Engineer: The target is an antitoxin from Thiodictyon.

Target sequence: MAIVSNPNVMMGKPTIAGTRITVESILERLAAGESQEQIIEAKPRLGPEDIRAALAFATQALREDVIYPVTADAA

Starting binder: EDLIEEIKELIEALKKARGRNRPRARIIVKAAKTVVKDIADETDDEEEKELLEEFSEELDEIMEKFDAADQ

Here is the predicted structure of the unmutated complex.
């Protein structure tokens, strides 16, 4: 599994398995205009599939709003 | 290839995003635009370029809807 949520890692935030790199940080770097290649060069533990996995996780997270409330307190 | 399909799925989810998720959805829209640009810069396939341009336009429209909702 490429994305994991472990309460002992980054307060349970979704991270790339085997790393402390959060899905949120990948998305924020992309949002700031960093290309996929730049992100991987800065964090060589990541591969292209991890970028795709972060996007897939974002898709699932948006869709989960439809099934039941998520307890994330981002706002 | 698979990334393009993933972006398509992401755009569909963004269109349905609820208001509580809008701050995250804005970040996701911007992230998707970067990925769309990355693919468009790398591909020689004109059909892919046209599809990616459509994705970019859809992402812009979603952001405009978010801006309007935050009035």
């Amino acid at each position: 599994m490429a994305i994991v949520s472990n309460p002992n890692v980054m307060m349970g935030k979704p991270t790339i398995a085997g790393t402390r790199i959060t899905v949120e940080s990948i998305l924020e770097r992309l949002a700031a205009g960093e290309s996929q290649e730049q992100i991987i060069e800065a964090k060589p533990r990541l591969g292209p599939e991890d970028i795709r996995a972060a996007l897939a996780f974002a898709t699932q997270a948006l869709r989960e709003d439809v099934i039941y409330p998520v307890t994330a307190d981002a706002a | 290839e698979d990334l393009i399909e993933e972006i398509k799925e992401l755009i569909e989810a963004l269109k349905k995003a609820r208001g509580r998720n809008r701050p995250r959805a804005r970040i996701i829209v911007k992230a998707a635009k970067t990925v769309v640009k990355d693919i468009a810069d790398e591909t020689d396939d004109e059909e892919e370029k046209e599809l990616l341009e459509e994705f970019s336009e859809e992402l812009d429209e979603i952001m405009e809807k978010f801006d309007a909702a935050d009035q």

Analyst: Every structure and binding outcome here is computed, not measured.

Engineer: The first variant puts arginine in place of Glu9, which pairs with target Arg63, and isoleucine in place of Thr34, which hydrogen-bonds to target Leu30's backbone. Is it expected to bind less well than the start?

Analyst: Yes, far weaker binding is predicted. Arg9 finds no steady partner, and Ile34 touches Leu30 without the hydrogen bond. Repulsion from Arg63 may contribute, but neither edit is isolated.

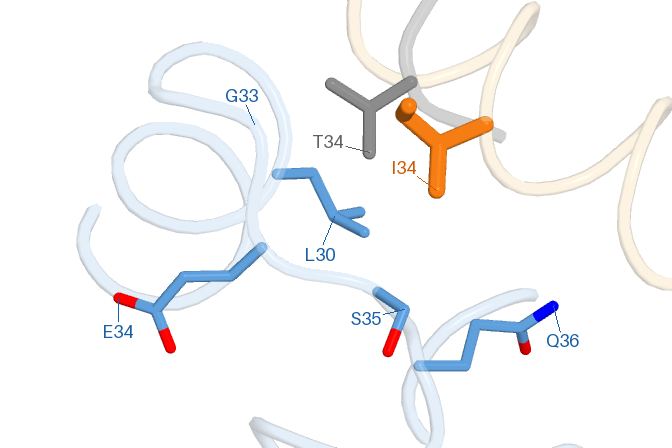
Isoleucine in place of Thr34 near target Leu30 and Gly33, with the old side chain gray, the new orange and the target blue. Dashes in these pictures mark polar contacts in a single prediction; the description keeps to bonds found in a majority of the models.

Engineer: How would you describe the predicted impact of asparagine in place of Ile27 and leucine in place of Ala31? Both originals touch target Leu27, with Ile27 also reaching Glu28.

Analyst: Strongly negative, most likely. Asn27 loses both contacts, while Leu31 keeps alanine's partners. A polar side chain probably suits this greasy patch poorly, and leucine may crowd it.

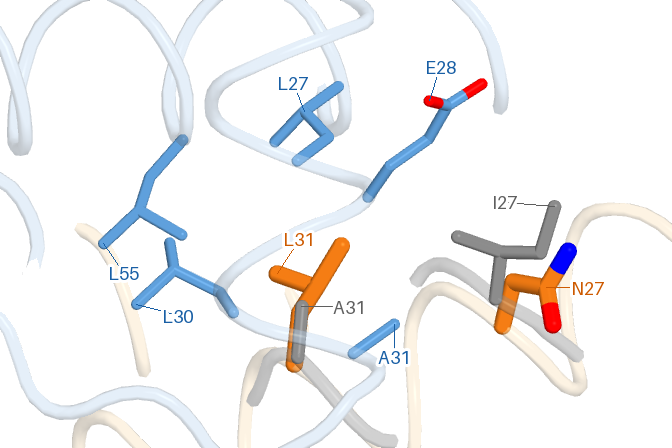
Asparagine at 27 and leucine at 31, with target Leu27, Glu28, Leu30 and Ala31.

Engineer: Take arginine in place of Ala13, histidine in place of Arg18 and tyrosine in place of Glu42. The originals meet target Thr59 and Leu62, Asp65, and Glu37, respectively. Is binding diminished?

Analyst: Yes, it is predicted to be. Arg13 trades Leu62 for target Gln60, the other two make no lasting contact, and the binder shifts. Position 13 may lack room for arginine.

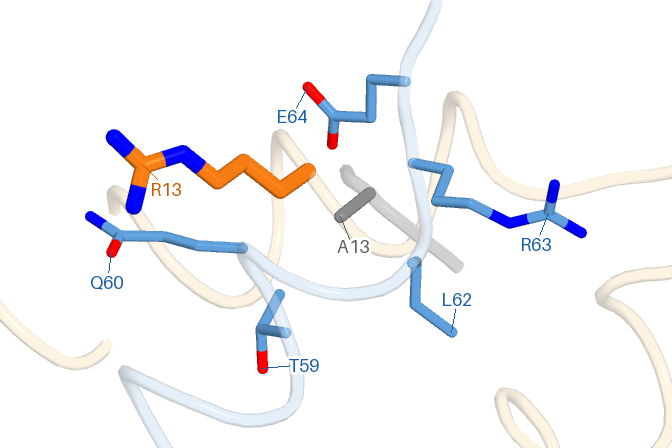
Arginine in place of Ala13, with target Thr59, Gln60 and Leu62.

Engineer: Binder Glu6 hydrogen-bonds to target Ala56 and Thr59, while Thr34 and Val35 rest on target Leu30. True or false: phenylalanine in place of Glu6, with asparagine in place of both others, costs binding.

Analyst: True, a large loss is predicted. Phe6 still packs but cannot make those hydrogen bonds. Both asparagines form hydrogen bonds, yet Asn35 leaves Leu30, so lost nonpolar packing may also matter.

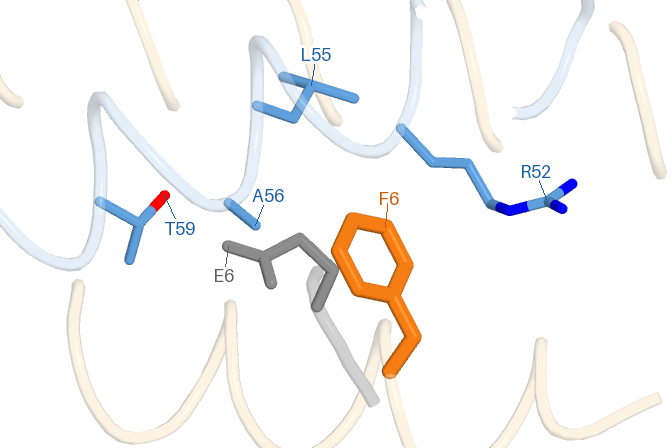
Phenylalanine in place of Glu6, with target Arg52, Leu55, Ala56 and Thr59.

Engineer: Would one anticipate a drop in predicted binding with methionine in place of both Glu6 and the noncontacting Arg24, plus histidine in place of Thr34, beside target Leu30?

Analyst: Yes, weaker binding is predicted. Met24 reaches target Glu24, and His34 bonds to the target backbone but stops packing against Leu30. Met6 loses glutamate's hydrogen bonds, which may outweigh the additions.

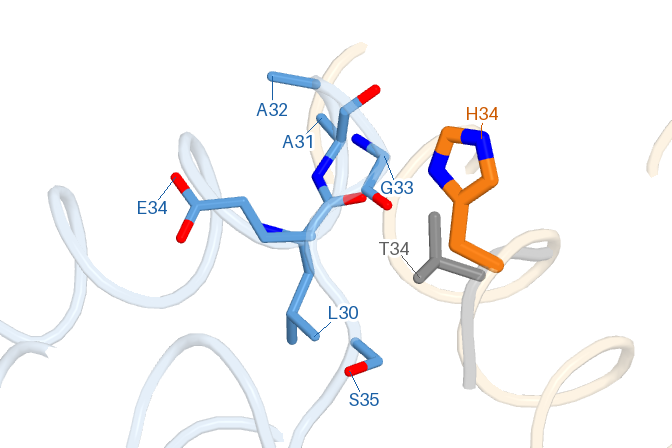
Histidine in place of Thr34, with target Leu30, Ala31 and Gly33.

Engineer: What is the expected impact of leucine in place of Ala17, which grazes target Leu62, and glutamine in place of Thr34, with its backbone hydrogen bond?

Analyst: Negligible, most likely. Leu17 settles against Leu62, and Gln34 loses the bond but extends to target Glu34 and Ser35. Binder Arg18 leaves target Asp65, so gains and losses may cancel.

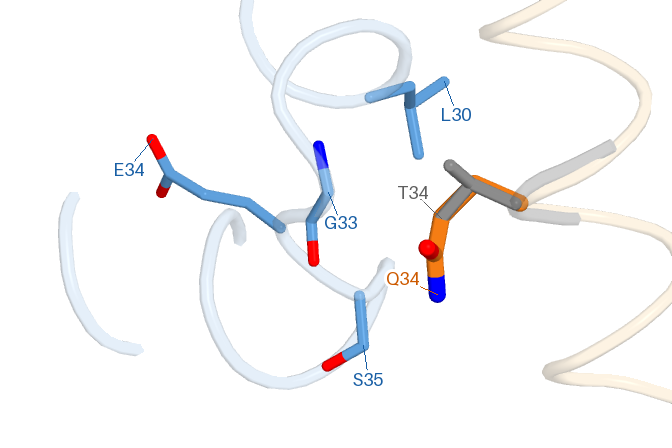
Glutamine in place of Thr34, with target Leu30, Gly33, Glu34 and Ser35.

Engineer: Is binding diminished with tryptophan in place of Ala13, against target Thr59 and Leu62, and valine in place of Ile27, against target Leu27 and Glu28?

Analyst: Yes, in the prediction. Trp13 swaps Thr59 for target Arg63, Val27 loses Glu28, and the binder shifts. As with arginine, bulk at 13 may displace the helix.

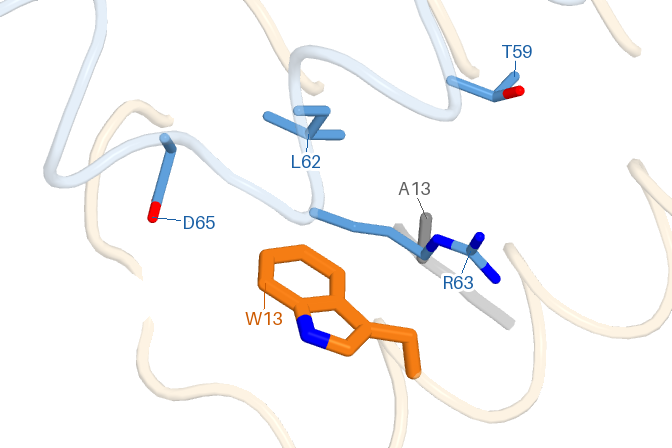
Tryptophan in place of Ala13, with target Thr59, Leu62 and Arg63.

Engineer: True or false: binding suffers with aspartate in place of Glu9, target Arg63's partner, and phenylalanine in place of both Ala25 and Ala31. Ala25 skims target Leu62, and binder Ala31 nestles against target Leu27 and Leu30.

Analyst: True, the predicted loss is large. No reliable arrangement emerges, so contacts cannot explain it. A ring at the closely packed position 31 is one suspect.

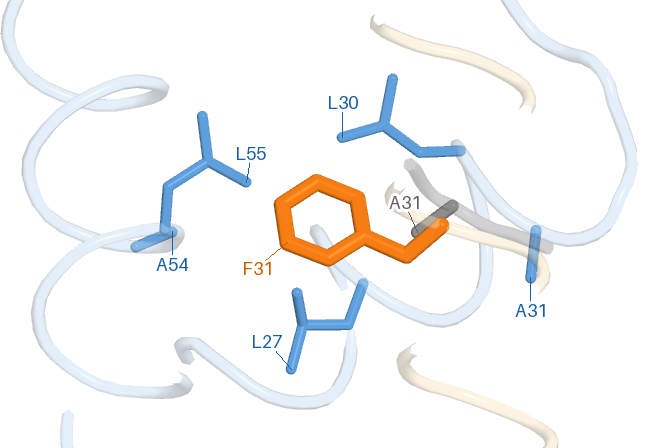
Phenylalanine in place of binder Ala31, with target Leu27, Leu30 and Ala31.

Engineer: Consider alanine in place of Leu14, leucine in place of Ile28 and phenylalanine in place of Lys30. The first two originals touch target Leu62, and Lys30 touches target Ala31. Is this variant expected to bind less well than the current lead?

Analyst: No, comparable binding is predicted. Ala14 nearly loses Leu62, Leu28 adds target Leu27, and Phe30 keeps Ala31. The nonpolar packing seems to be redistributed.

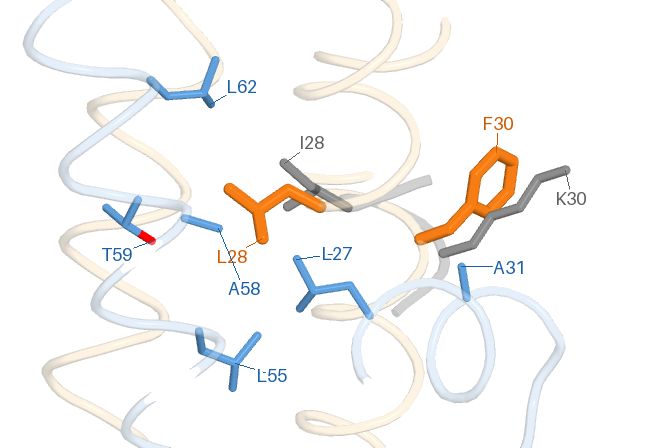
Leucine at 28 and phenylalanine at 30, with target Leu27, Ala31, Ala58 and Leu62.

Engineer: How would you describe the predicted impact of tyrosine in place of Ala17, proline in place of Arg18 and arginine in place of Lys37? Ala17 brushes target Leu62, Arg18 touches target Asp65, and Lys37 has no steady partner.

Analyst: Positive, most likely, and this becomes the current lead. Tyr17 spans Leu62 and Asp65, Pro18 touches Asp65, and Arg37 hydrogen-bonds to target Gly33's backbone. Binder Asn21 loses its bond to Asp65, but broader coverage may compensate. No single edit can claim the credit.

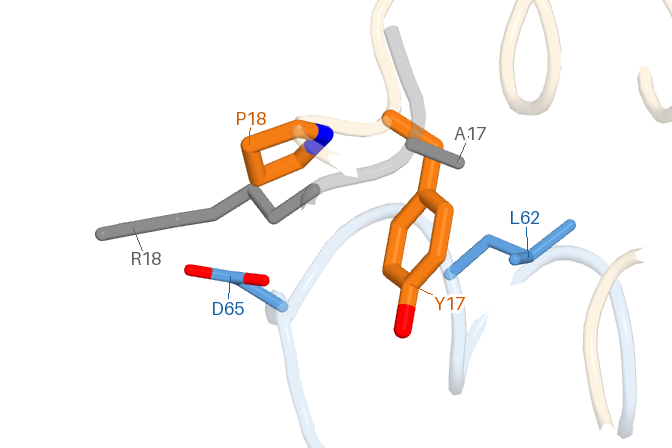
Tyrosine at 17 and proline at 18, with target Leu62 and Asp65.

Engineer: Is binding diminished with isoleucine in place of Leu3 and aspartate in place of Glu6, both against target Arg52?

Analyst: No, it is predicted to be about the same, so neither edit is kept. Ile3 retains the contact. Asp6 trades glutamate's packing and hydrogen bonds for a salt bridge with Arg52, apparently an even exchange.

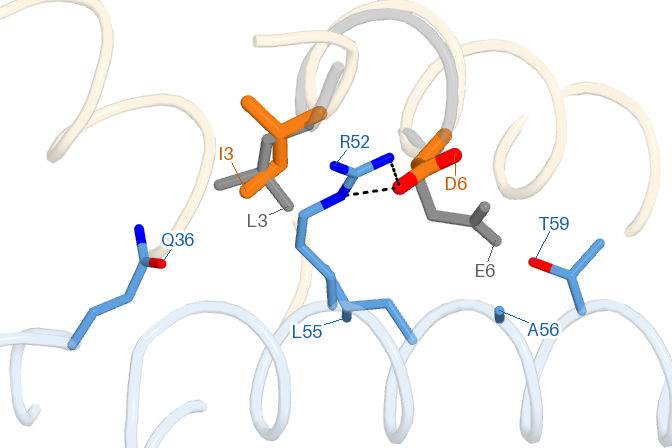
Isoleucine at 3 and aspartate at 6, with target Arg52, Ala56 and Thr59.

Engineer: Binder Leu10 lies on target Ala58 and Thr59, Ala31 on target Leu27 and Leu30, and Glu42 near target Glu37. True or false: tyrosine in place of Leu10, methionine in place of Ala31 and isoleucine in place of Glu42 cost binding.

Analyst: True, a severe loss is expected, with no dependable arrangement to inspect. Overfilling at 10 or 31 is plausible but unproven.

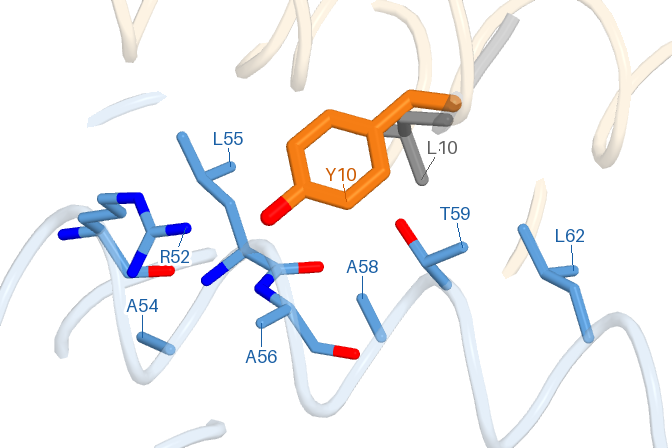
Tyrosine in place of Leu10, overlaid on the earlier design's pose, with target Ala58 and Thr59.

Engineer: Would one anticipate a drop in predicted binding with proline in place of Asp2, aspartate in place of Glu6 and asparagine in place of Glu9? Asp2 now grazes target Arg52, Glu6 bonds to target Ala56 and Thr59, and Glu9 pairs with target Arg63.

Analyst: No, better binding is predicted, making this the current lead. Pro2 leans on Arg52, Asp6 forms a salt bridge with it, and Asn9 only skims Thr59 and Arg63. Since the earlier Asp6 variant changes little, Pro2 or Asn9 may matter here. Proline is often comfortable at a helix's start.

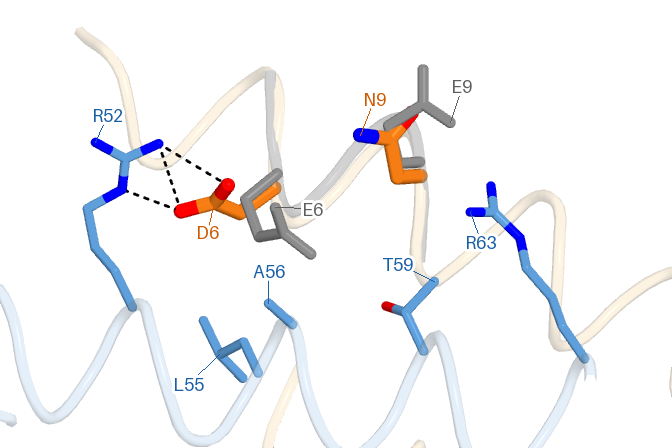
Aspartate at 6 and asparagine at 9, with target Arg52, Thr59 and Arg63.

Engineer: What is the expected impact of serine in place of Glu1 and glutamate in place of Ile39, neither original having a steady target contact?

Analyst: Positive, most likely, and both edits join the current lead. Ser1 stays free, while Glu39 hydrogen-bonds to target Gln36. That bond is a plausible cause, though serine could help by capping the first helix.

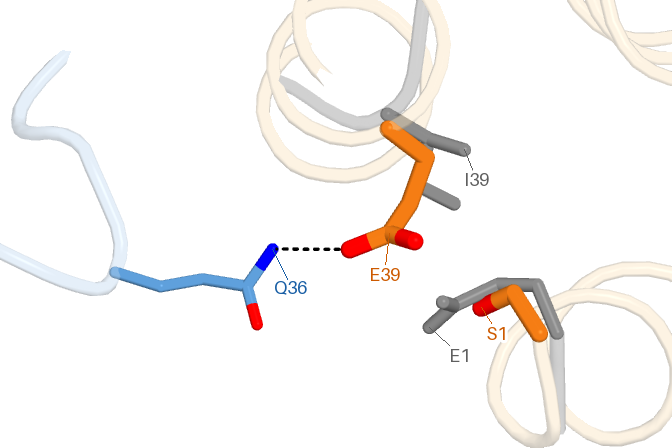
The variant with serine at 1 and glutamate at 39, showing target Gln36.

Engineer: Is binding diminished with aspartate in place of Glu12, threonine in place of Ile27 and glutamine in place of Met63? Only Ile27 steadily touches the target, at Leu27 and Glu28.

Analyst: Yes, a decline is predicted. Asp12 gains a salt bridge with target Arg63 and Gln63 makes no contact, but Thr27 loses Leu27. Each smaller replacement at 27 sheds packing, suggesting that isoleucine's reach matters.

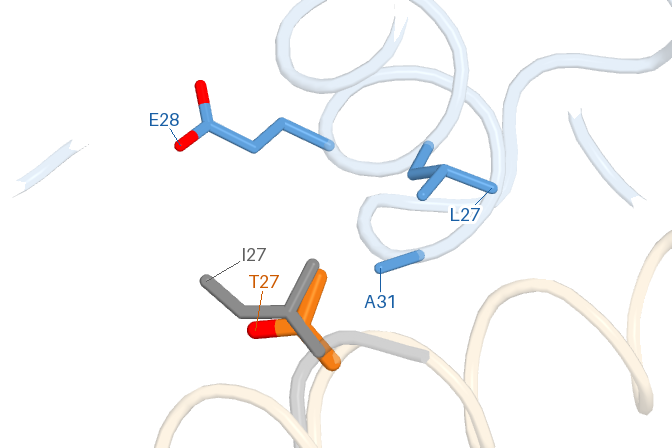
Threonine in place of Ile27, with target Leu27 and Glu28.

Engineer: Binder Pro2 touches target Arg52, Pro18 grazes target Asp65, and Asp38 hydrogen-bonds to target Gln36. True or false: tyrosine in place of Pro2, isoleucine in place of Pro18 and tyrosine in place of Asp38 cost binding.

Analyst: True, a large loss is predicted. Tyr2 keeps Arg52, and Ile18 has no steady partner. Tyr38 bonds to target Gly33 instead of Gln36, while binder Arg37 and Glu39 lose their hydrogen bonds. Disrupting that network is a likely contributor.

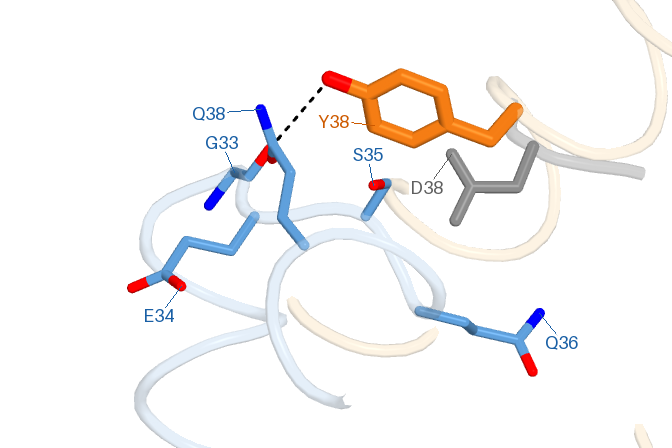
Tyrosine in place of Asp38, with target Gly33, Ser35 and Gln36.

Engineer: Which design is best overall?

Analyst: The one carrying Ser1, Pro2, Asp6, Asn9, Tyr17, Pro18, Arg37 and Glu39, predicted to bind far better than the start.

Final sequence: SPLIEDIKNLIEALKKYPGRNRPRARIIVKAAKTVVRDEADETDDEEEKELLEEFSEELDEIMEKFDAADQ

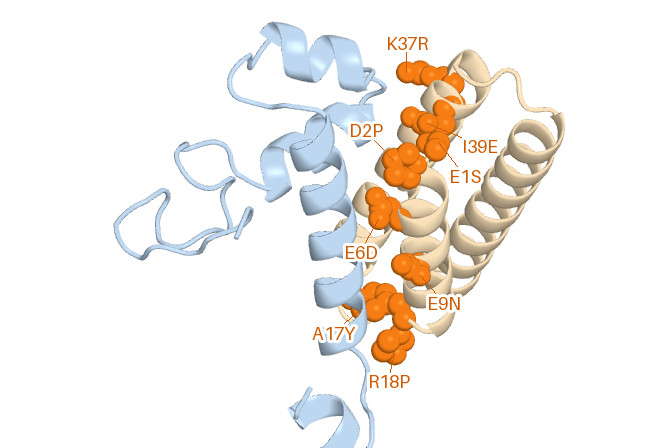
The final complex, with the target pale blue, the binder pale orange and changed side chains as orange spheres.

Engineer: What does this target want from a binder?

Analyst: The predictions favor a nonpolar center: binder Leu10, Ala13 and Ile28 over target Ala58, Thr59 and Leu62, and binder Ile27, Ala31 and Val35 over target Leu27, Leu30 and Leu55. Around it they favor an acid at 6 near target Arg52, Tyr17 spanning target Leu62 and Asp65, and hydrogen bonds from Thr34 and Arg37 to the target backbone and from Asp38 and Glu39 to target Gln36.

They disfavor bulk at 10, 13, 31 and 38, smaller or polar residues at 27, and nonpolar residues at 6. Because the edits come in groups, each preference remains an inference.